# Designing a nanobody against prefoldin

The target is prefoldin from Saccharomycetales.

Target sequence: MATEREQFEQISADYAVIQKTMNELIISRQKLETQYQENKIVKDEFDILEKDPSSSSNKLYKLIGSILIPTNLADSQNNINKRITYIQSEISSVELKIKAQQAELETKREAILRLRSKIGSGVAA

Starting nanobody, numbered sequentially along the chain: QVQLVESGGGLVQAGGSLRLSCAASGSIGFILTQGWYRQAPGKQRELVATILSRGILLYADSVKGRFTISRDNAKNTVYLQMNSLKPEDTAVYYCRHHVRRSGRIYGYWGQGTQVTVSS

A model of the two together, with the target as the first chain:
């Protein structure tokens, strides 16, 4: 049988682990958001070209060193859209995990406060 | 607001060269594309060359190998080096930039500079 002091110490240790996990998730979300913004820039540039009717006879090139390498706009757009969709899905997944960790953290915090109050008043549960 | 000012146009003989400049000023924001268009009399405006991010360039087939687009970010200036000019290159050349500001994309035009190539 765990004493109230032992329960307090266990829940406090659980709280610390949850907080560490949540901090790691927050960092992961920040990295994903950066990746999203970088890809969104490229997507916006391609969308501008697609909407410009005067660009239909033009060819897209990537400059590597001094060499122009032809590229296909439609393929480039498809690839960037797939990448953005994947990143958005990953952000949504991480946000749900953060929300769940925040709720569990709050529950543990309230339990810690209740146990501390019981220990301080000398009332055994 | 963004202001675009072209310079460097003029009269040149076929086979000659010109270098156009487009200086940008004002509340520029985040630049997405920077480029050049041209419009000959009686024709629709056409895209000549554009710089995108990540080393991506766009050229009209009619100018590839003869025209080179470049930029100097420190001066907020885009250049069009025009070599081996032909009479069919005669047009008003316009600078155009697209920027992202407050989640929207805005396009800006310069006033244009005349290029005339004589045979």
């Amino acid at each position: 049988m765990a004493t109230e002091r032992e329960q307090f110490e266990q829940i406090s240790a659980d709280y610390a682990v949850i907080q560490k996990t949540m901090n790691e998730l927050i960092i992961s979300r920040q990295k994903l958001e950066t990746q999203y913004q970088e890809n969104k820039i490229v997507k916006d540039e391609f969308d501008i070209l697609e909407k410009d009717p005067s660009s239909s006879s033009n060819k897209l090139y990537k400059l590597i060193g001094s060499i122009l390498i032809p590229t296909n706009l439609a393929d480039s757009q498809n690839n960037i859209n797939k990448r953005i969709t994947y990143i958005q899905s990953e952000i949504s997944s991480v946000e749900l995990k953060i929300k769940a960790q925040q709720a569990e953290l709050e529950t543990k915090r309230e339990a810690i406060l209740r146990l501390r109050s019981k220990i301080g008043s000398g009332v055994a549960a | 607001q963004v202001q675009l000012v072209e310079s460097g146009g003029g009269l040149v003989q076929a086979g000659g060269s010109l270098r156009l400049s487009c200086a940008a000023s004002g509340s520029i924001g985040f630049i997405l594309t920077q480029g050049w268009y041209r419009q000959a009399p009686g024709k629709q405006r056409e895209l000549v060359a554009t710089i995108l991010s990540r080393g991506i360039l766009l050229y009209a087939d009619s100018v590839k190998g003869r025209f080179t687009i470049s930029r100097d970010n420190a001066k907020n200036t885009v250049y069009l080096q025009m070599n081996s000019l032909k009479p069919e290159d005669t047009a008003v050349y316009y600078c155009r930039h697209h920027v992202r500001r407050s989640g929207r994309i805005y396009g800006y035009w310069g006033q244009g500079t005349q290029v005339t190539v004589s045979s």

Every structure and every effect on binding described here comes from computation, not from experiment.

## CDR2 and the other binding loops

What does the mutation L57->V in the binder's CDR2 do to the starting design, our first baseline?

Prediction: It is tolerated, with no clear gain, so the baseline stays. The backbone hydrogen bond to target Y61 survives, while the shorter side chain rests against Y61 instead of target L63. One hydrophobic contact seems to replace another.

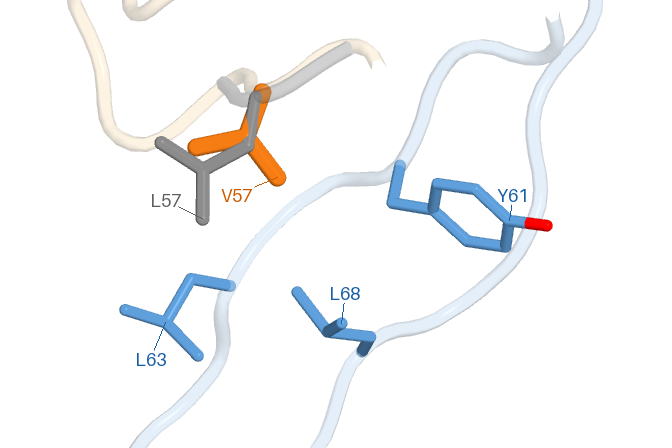
L57->V near target Y61, L63 and L68, with the old side chain gray, the new one orange and target residues blue. Throughout, dashed lines are the polar contacts of just the one model drawn; some don't hold up in repeat predictions, and the text doesn't count them.

How does a candidate combining T33->S in CDR1 with L52->Y and G55->S in CDR2 fare?

Prediction: The effect is negative, and it is set aside. In the baseline, binder T33 touches target E45 and I48, binder L52 meets target E45, F46 and L49, and binder G55 forms a backbone hydrogen bond with target L63. The candidate cannot be placed reliably, and no single mutation can be blamed.

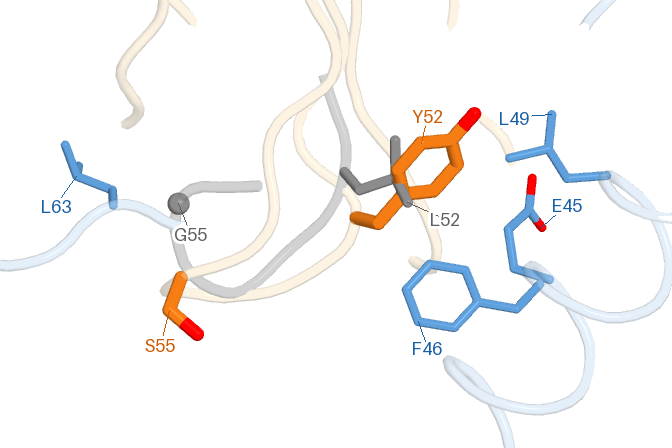
L52->Y and G55->S with target E45, F46, L49 and L63.

What follows from L32->M in CDR1, S53->T in CDR2 and H98->V in CDR3?

Prediction: Together they weaken binding and are dropped. All the original residues face a target helix: binder L32 lies against D44, E45 and I48, binder S53 hydrogen-bonds to E45, and binder H98 touches I48. The candidate's position is too uncertain to show what is disturbed.

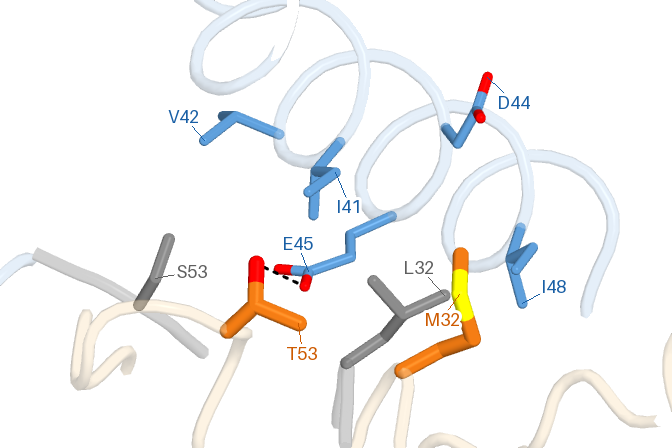
L32->M and S53->T beside target I41, V42, D44, E45 and I48.

What happens with I56->V in CDR2?

Prediction: The effect is neutral, and I56 stays. Valine keeps the contact with target L60 but no longer reaches target F46. A new backbone hydrogen bond from binder R45 to target S54 may compensate, although binder R54 also approaches the like-charged target R83.

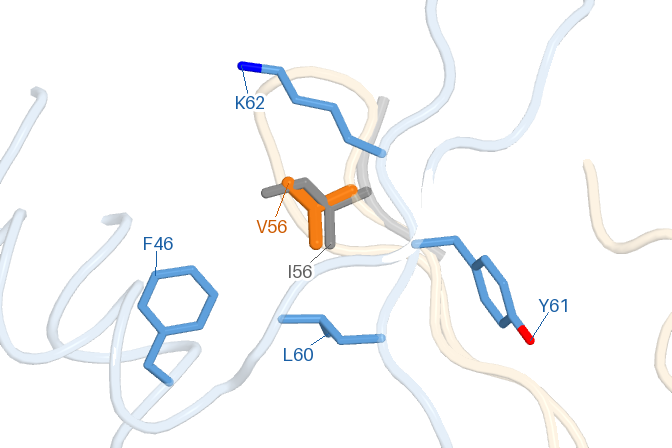
I56->V among target F46, L60, Y61 and K62.

## CDR3 and the CDR2 turn

What is the effect of H98->M alone in CDR3?

Prediction: It is damaging, so histidine stays. Binder H98 rests on target I48, and methionine leaves no dependable model of the complex. That contact does not explain the loss, since methionine could also suit a hydrophobic partner. Perhaps histidine helps shape CDR3.

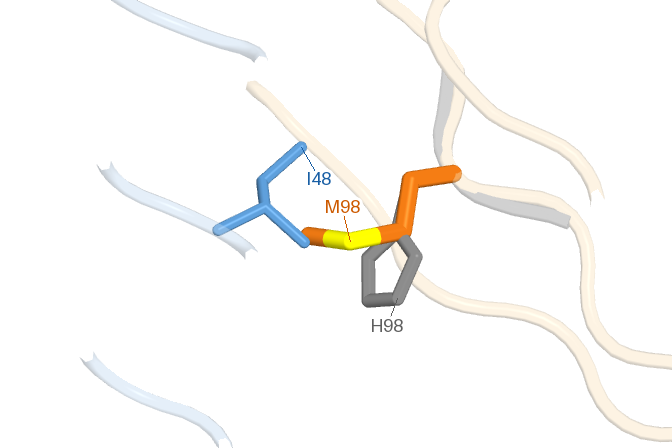
H98->M near target I48, with the variant laid onto the baseline's pose.

How do R54->Y in CDR2 and H98->L and R100->Y in CDR3 act together?

Prediction: They weaken binding greatly and are discarded. In the baseline, binder R54 touches target V42, binder H98 touches target I48, and binder R100 forms a salt bridge with target D44, despite lying near the positive target K40. Tyrosine cannot make that bridge, but with several mutations and no reliable placement, the cause stays open.

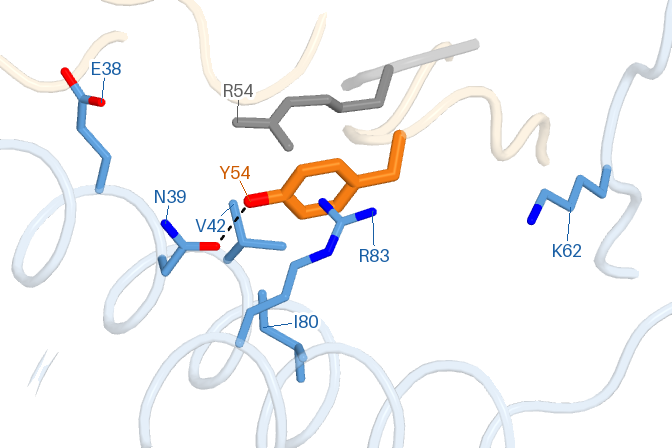
R54->Y with target E38, N39, V42, K62, I80 and R83.

## CDR2 along the target's strands

What does I56->M in CDR2 do?

Prediction: It is advantageous, and this candidate becomes the baseline. Isoleucine touches target F46 and L60, whereas methionine contacts target L60, K62 and T71. Its longer, flexible side chain probably covers more of the strand surface, which the shorter valine cannot do.

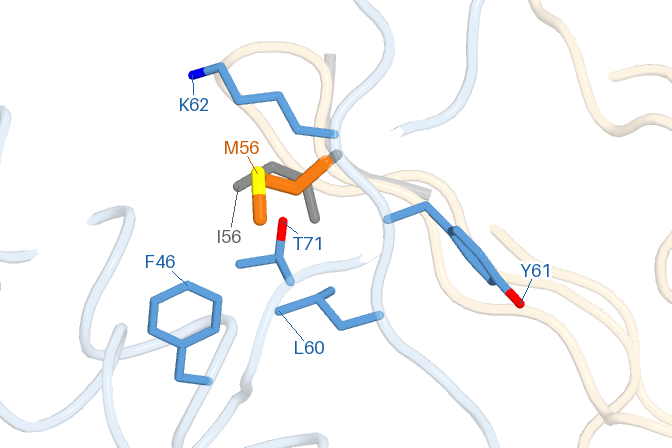
I56->M with target F46, L60, Y61, K62 and T71.

With M56 in place, what does the neighboring L57->F do?

Prediction: It strengthens binding and joins the baseline. Phenylalanine keeps leucine's backbone hydrogen bond to target Y61 and its contact with target L63, and also reaches target L68. The broad ring plausibly covers this hydrophobic patch better than leucine or valine.

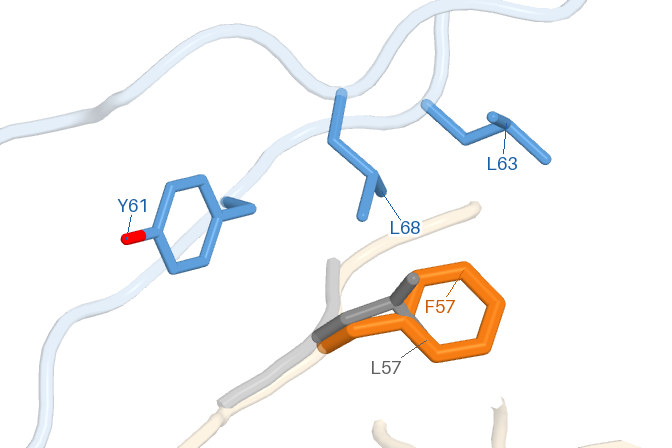
L57->F with target Y61, L63 and L68.

How does L58->Y, one step further along CDR2, fare?

Prediction: The effect is negative, and the baseline is unchanged. Leucine contacts target L49, N58, K59 and L60, whereas tyrosine lies against target L60, K62 and T71, and the nanobody shifts. Some contacts form, but binder L32 leaves target D44, binder R54 leaves target V42, and binder L47 loses a hydrogen bond to target N58. The ring may not fit the original arrangement in this setting.

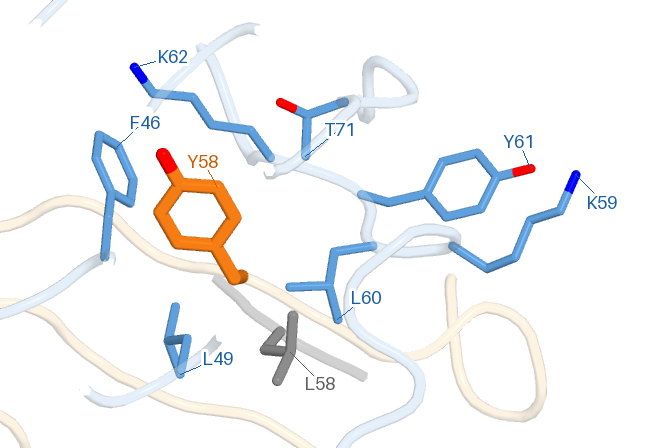
L58->Y among target F46, L49, K59, L60, Y61, K62 and T71.

What about T33->N in CDR1 together with L52->F and L58->Y in CDR2?

Prediction: The effect is positive, and all three enter the baseline. Binder N33 keeps threonine's contacts with target E45 and I48 and adds a hydrogen bond to the E45 backbone. Binder F52 keeps target E45 and L49 and gains target L60. Binder Y58 now touches target L49 and S57 and hydrogen-bonds to the backbone of the target loop at S56 and S57.

These gains seem to outweigh losses such as the backbone bond between binder Y59 and target K59. Since L58->Y alone is predicted to be damaging, its effect apparently depends on its neighbors, and no one mutation earns the credit.

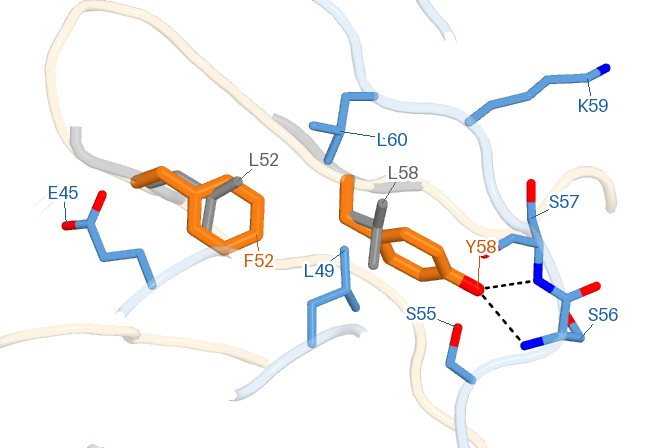
L58->Y and L52->F with target E45, L49, S55, S56, S57, K59 and L60.

## CDR2 between the target's helix and strand

What does F52->I in CDR2 do to this baseline?

Prediction: It weakens binding, so F52 stays. Isoleucine touches target E45 and F46 but gives up target L49 and L60, and binder Y58 loses its hold on target S57. The ring probably bridges helix and strand in a way the smaller, branched side chain cannot.

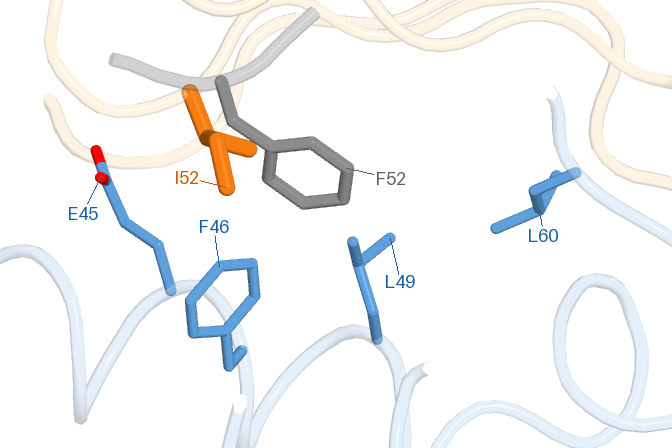
F52->I with target E45, F46, L49 and L60.

What happens with F57->Q in CDR2?

Prediction: It is tolerated but brings no clear advantage, and F57 stays. Glutamine still touches target L63 but loses target L68, and its backbone hydrogen bond moves from target Y61 to L63 as the nanobody shifts. Binder F52 trades target L60 for F46, and binder T50 gains target L49. Such exchanges may offset the lost ring, so an aromatic residue does not seem essential here.

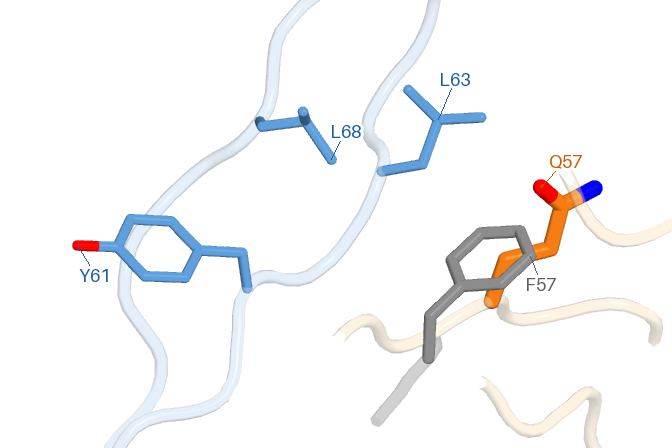
F57->Q with target Y61, L63 and L68.

How do S53->T, R54->E and G55->I in the CDR2 turn fare together?

Prediction: They are severely damaging and are not kept. In the baseline, binder S53 hydrogen-bonds to target E45, binder R54 touches target V42, and binder G55 pairs with the backbone of target L63. No trustworthy arrangement emerges for the candidate. Glutamate may be repelled by the acidic helix, and isoleucine may strain a turn suited to glycine, but neither is tested alone.

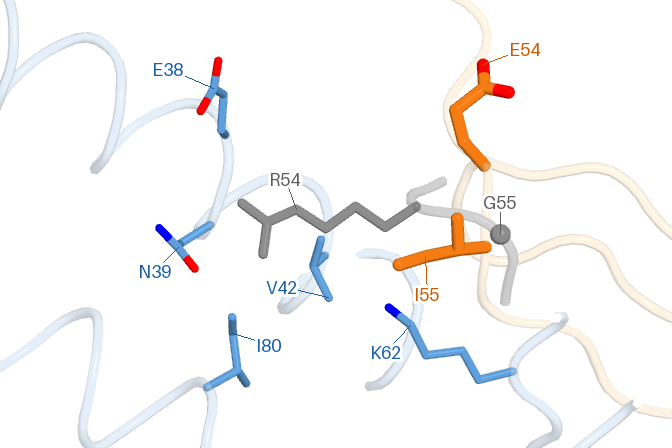
G55->I and R54->E near target E38, N39, V42, K62 and I80, with the variant laid onto the baseline's pose.

What is the effect of Y58->H in CDR2?

Prediction: Binding is about the same, and Y58 stays. Histidine keeps the contact with target L49 and hydrogen-bonds to the backbone of target K59 instead of S56 and S57. Binder D61 also gains packing against target K59. In this setting, either polar ring seems able to combine hydrophobic contact with a hydrogen bond.

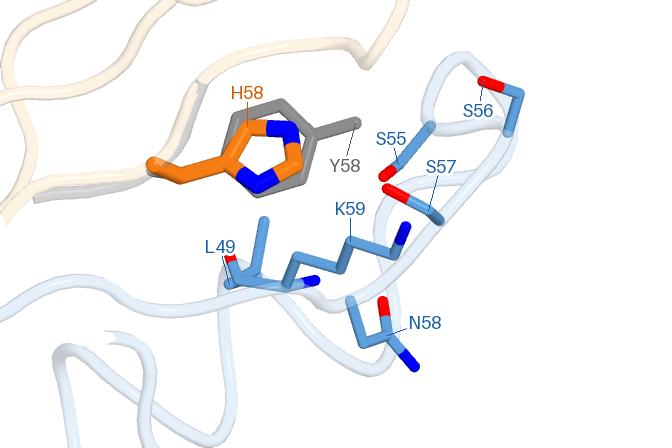
Y58->H with target L49, S55, S56, S57, N58 and K59.

What does F52->S in CDR2 do?

Prediction: The effect is negative, and F52 is retained. Serine only grazes target E45 and loses target L49 and L60. The nanobody shifts and finds some new contacts, but binder N33 leaves target I48, and binder R45 and L47 lose their backbone bonds to target S54. As with isoleucine, the link between helix and strand appears to be missed.

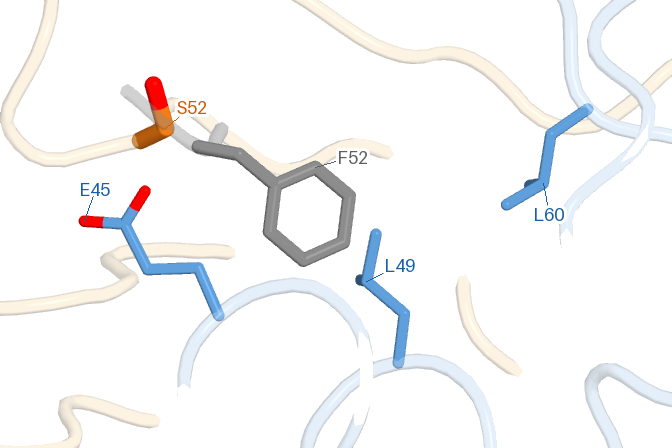
F52->S with target E45, L49 and L60.

## The whole interface

The best design carries T33->N, L52->F, I56->M, L57->F and L58->Y. It is predicted to bind far better than the start, with moderate confidence in the modelled interface.

Final sequence: QVQLVESGGGLVQAGGSLRLSCAASGSIGFILNQGWYRQAPGKQRELVATIFSRGMFYYADSVKGRFTISRDNAKNTVYLQMNSLKPEDTAVYYCRHHVRRSGRIYGYWGQGTQVTVSS

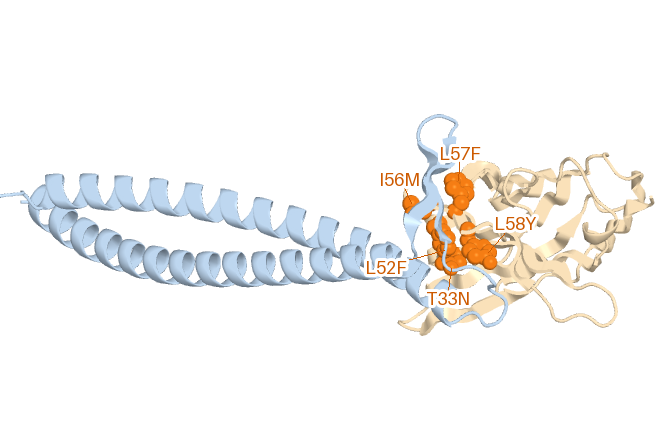
The final complex, with the target pale blue, the binder pale orange and side chains that differ from the start as orange spheres.

The predictions favor a binder whose CDR2 pairs backbone to backbone with the target strand, through binder G55 to target L63 and binder F57 to target Y61. Along this stretch they favor a long, flexible methionine at binder position 56, and phenylalanine at 57, where glutamine does about as well. Binder position 52 does best with a phenylalanine spanning target L49 and L60. With N33 and F52 present, binder position 58 accepts tyrosine or histidine, which touch target L49 and hydrogen-bond to nearby backbone.

On the target helix, the favored design offers hydrogen bonds to E45 from binder N33 and S53, a salt bridge to D44 from binder R100, and packing against I41 and I48 from binder F30, L32, H98 and I105. The binder's framework adds hydrogen bonds to target D52 and S54 and a salt bridge to target K59.

The predictions argue against isoleucine or serine at binder position 52, tyrosine at 58 without its accompanying mutations, and methionine in place of H98. Every candidate altering binder positions 53 to 55 also fares worse, so that turn is best left alone, though those mutations are only tested in combination.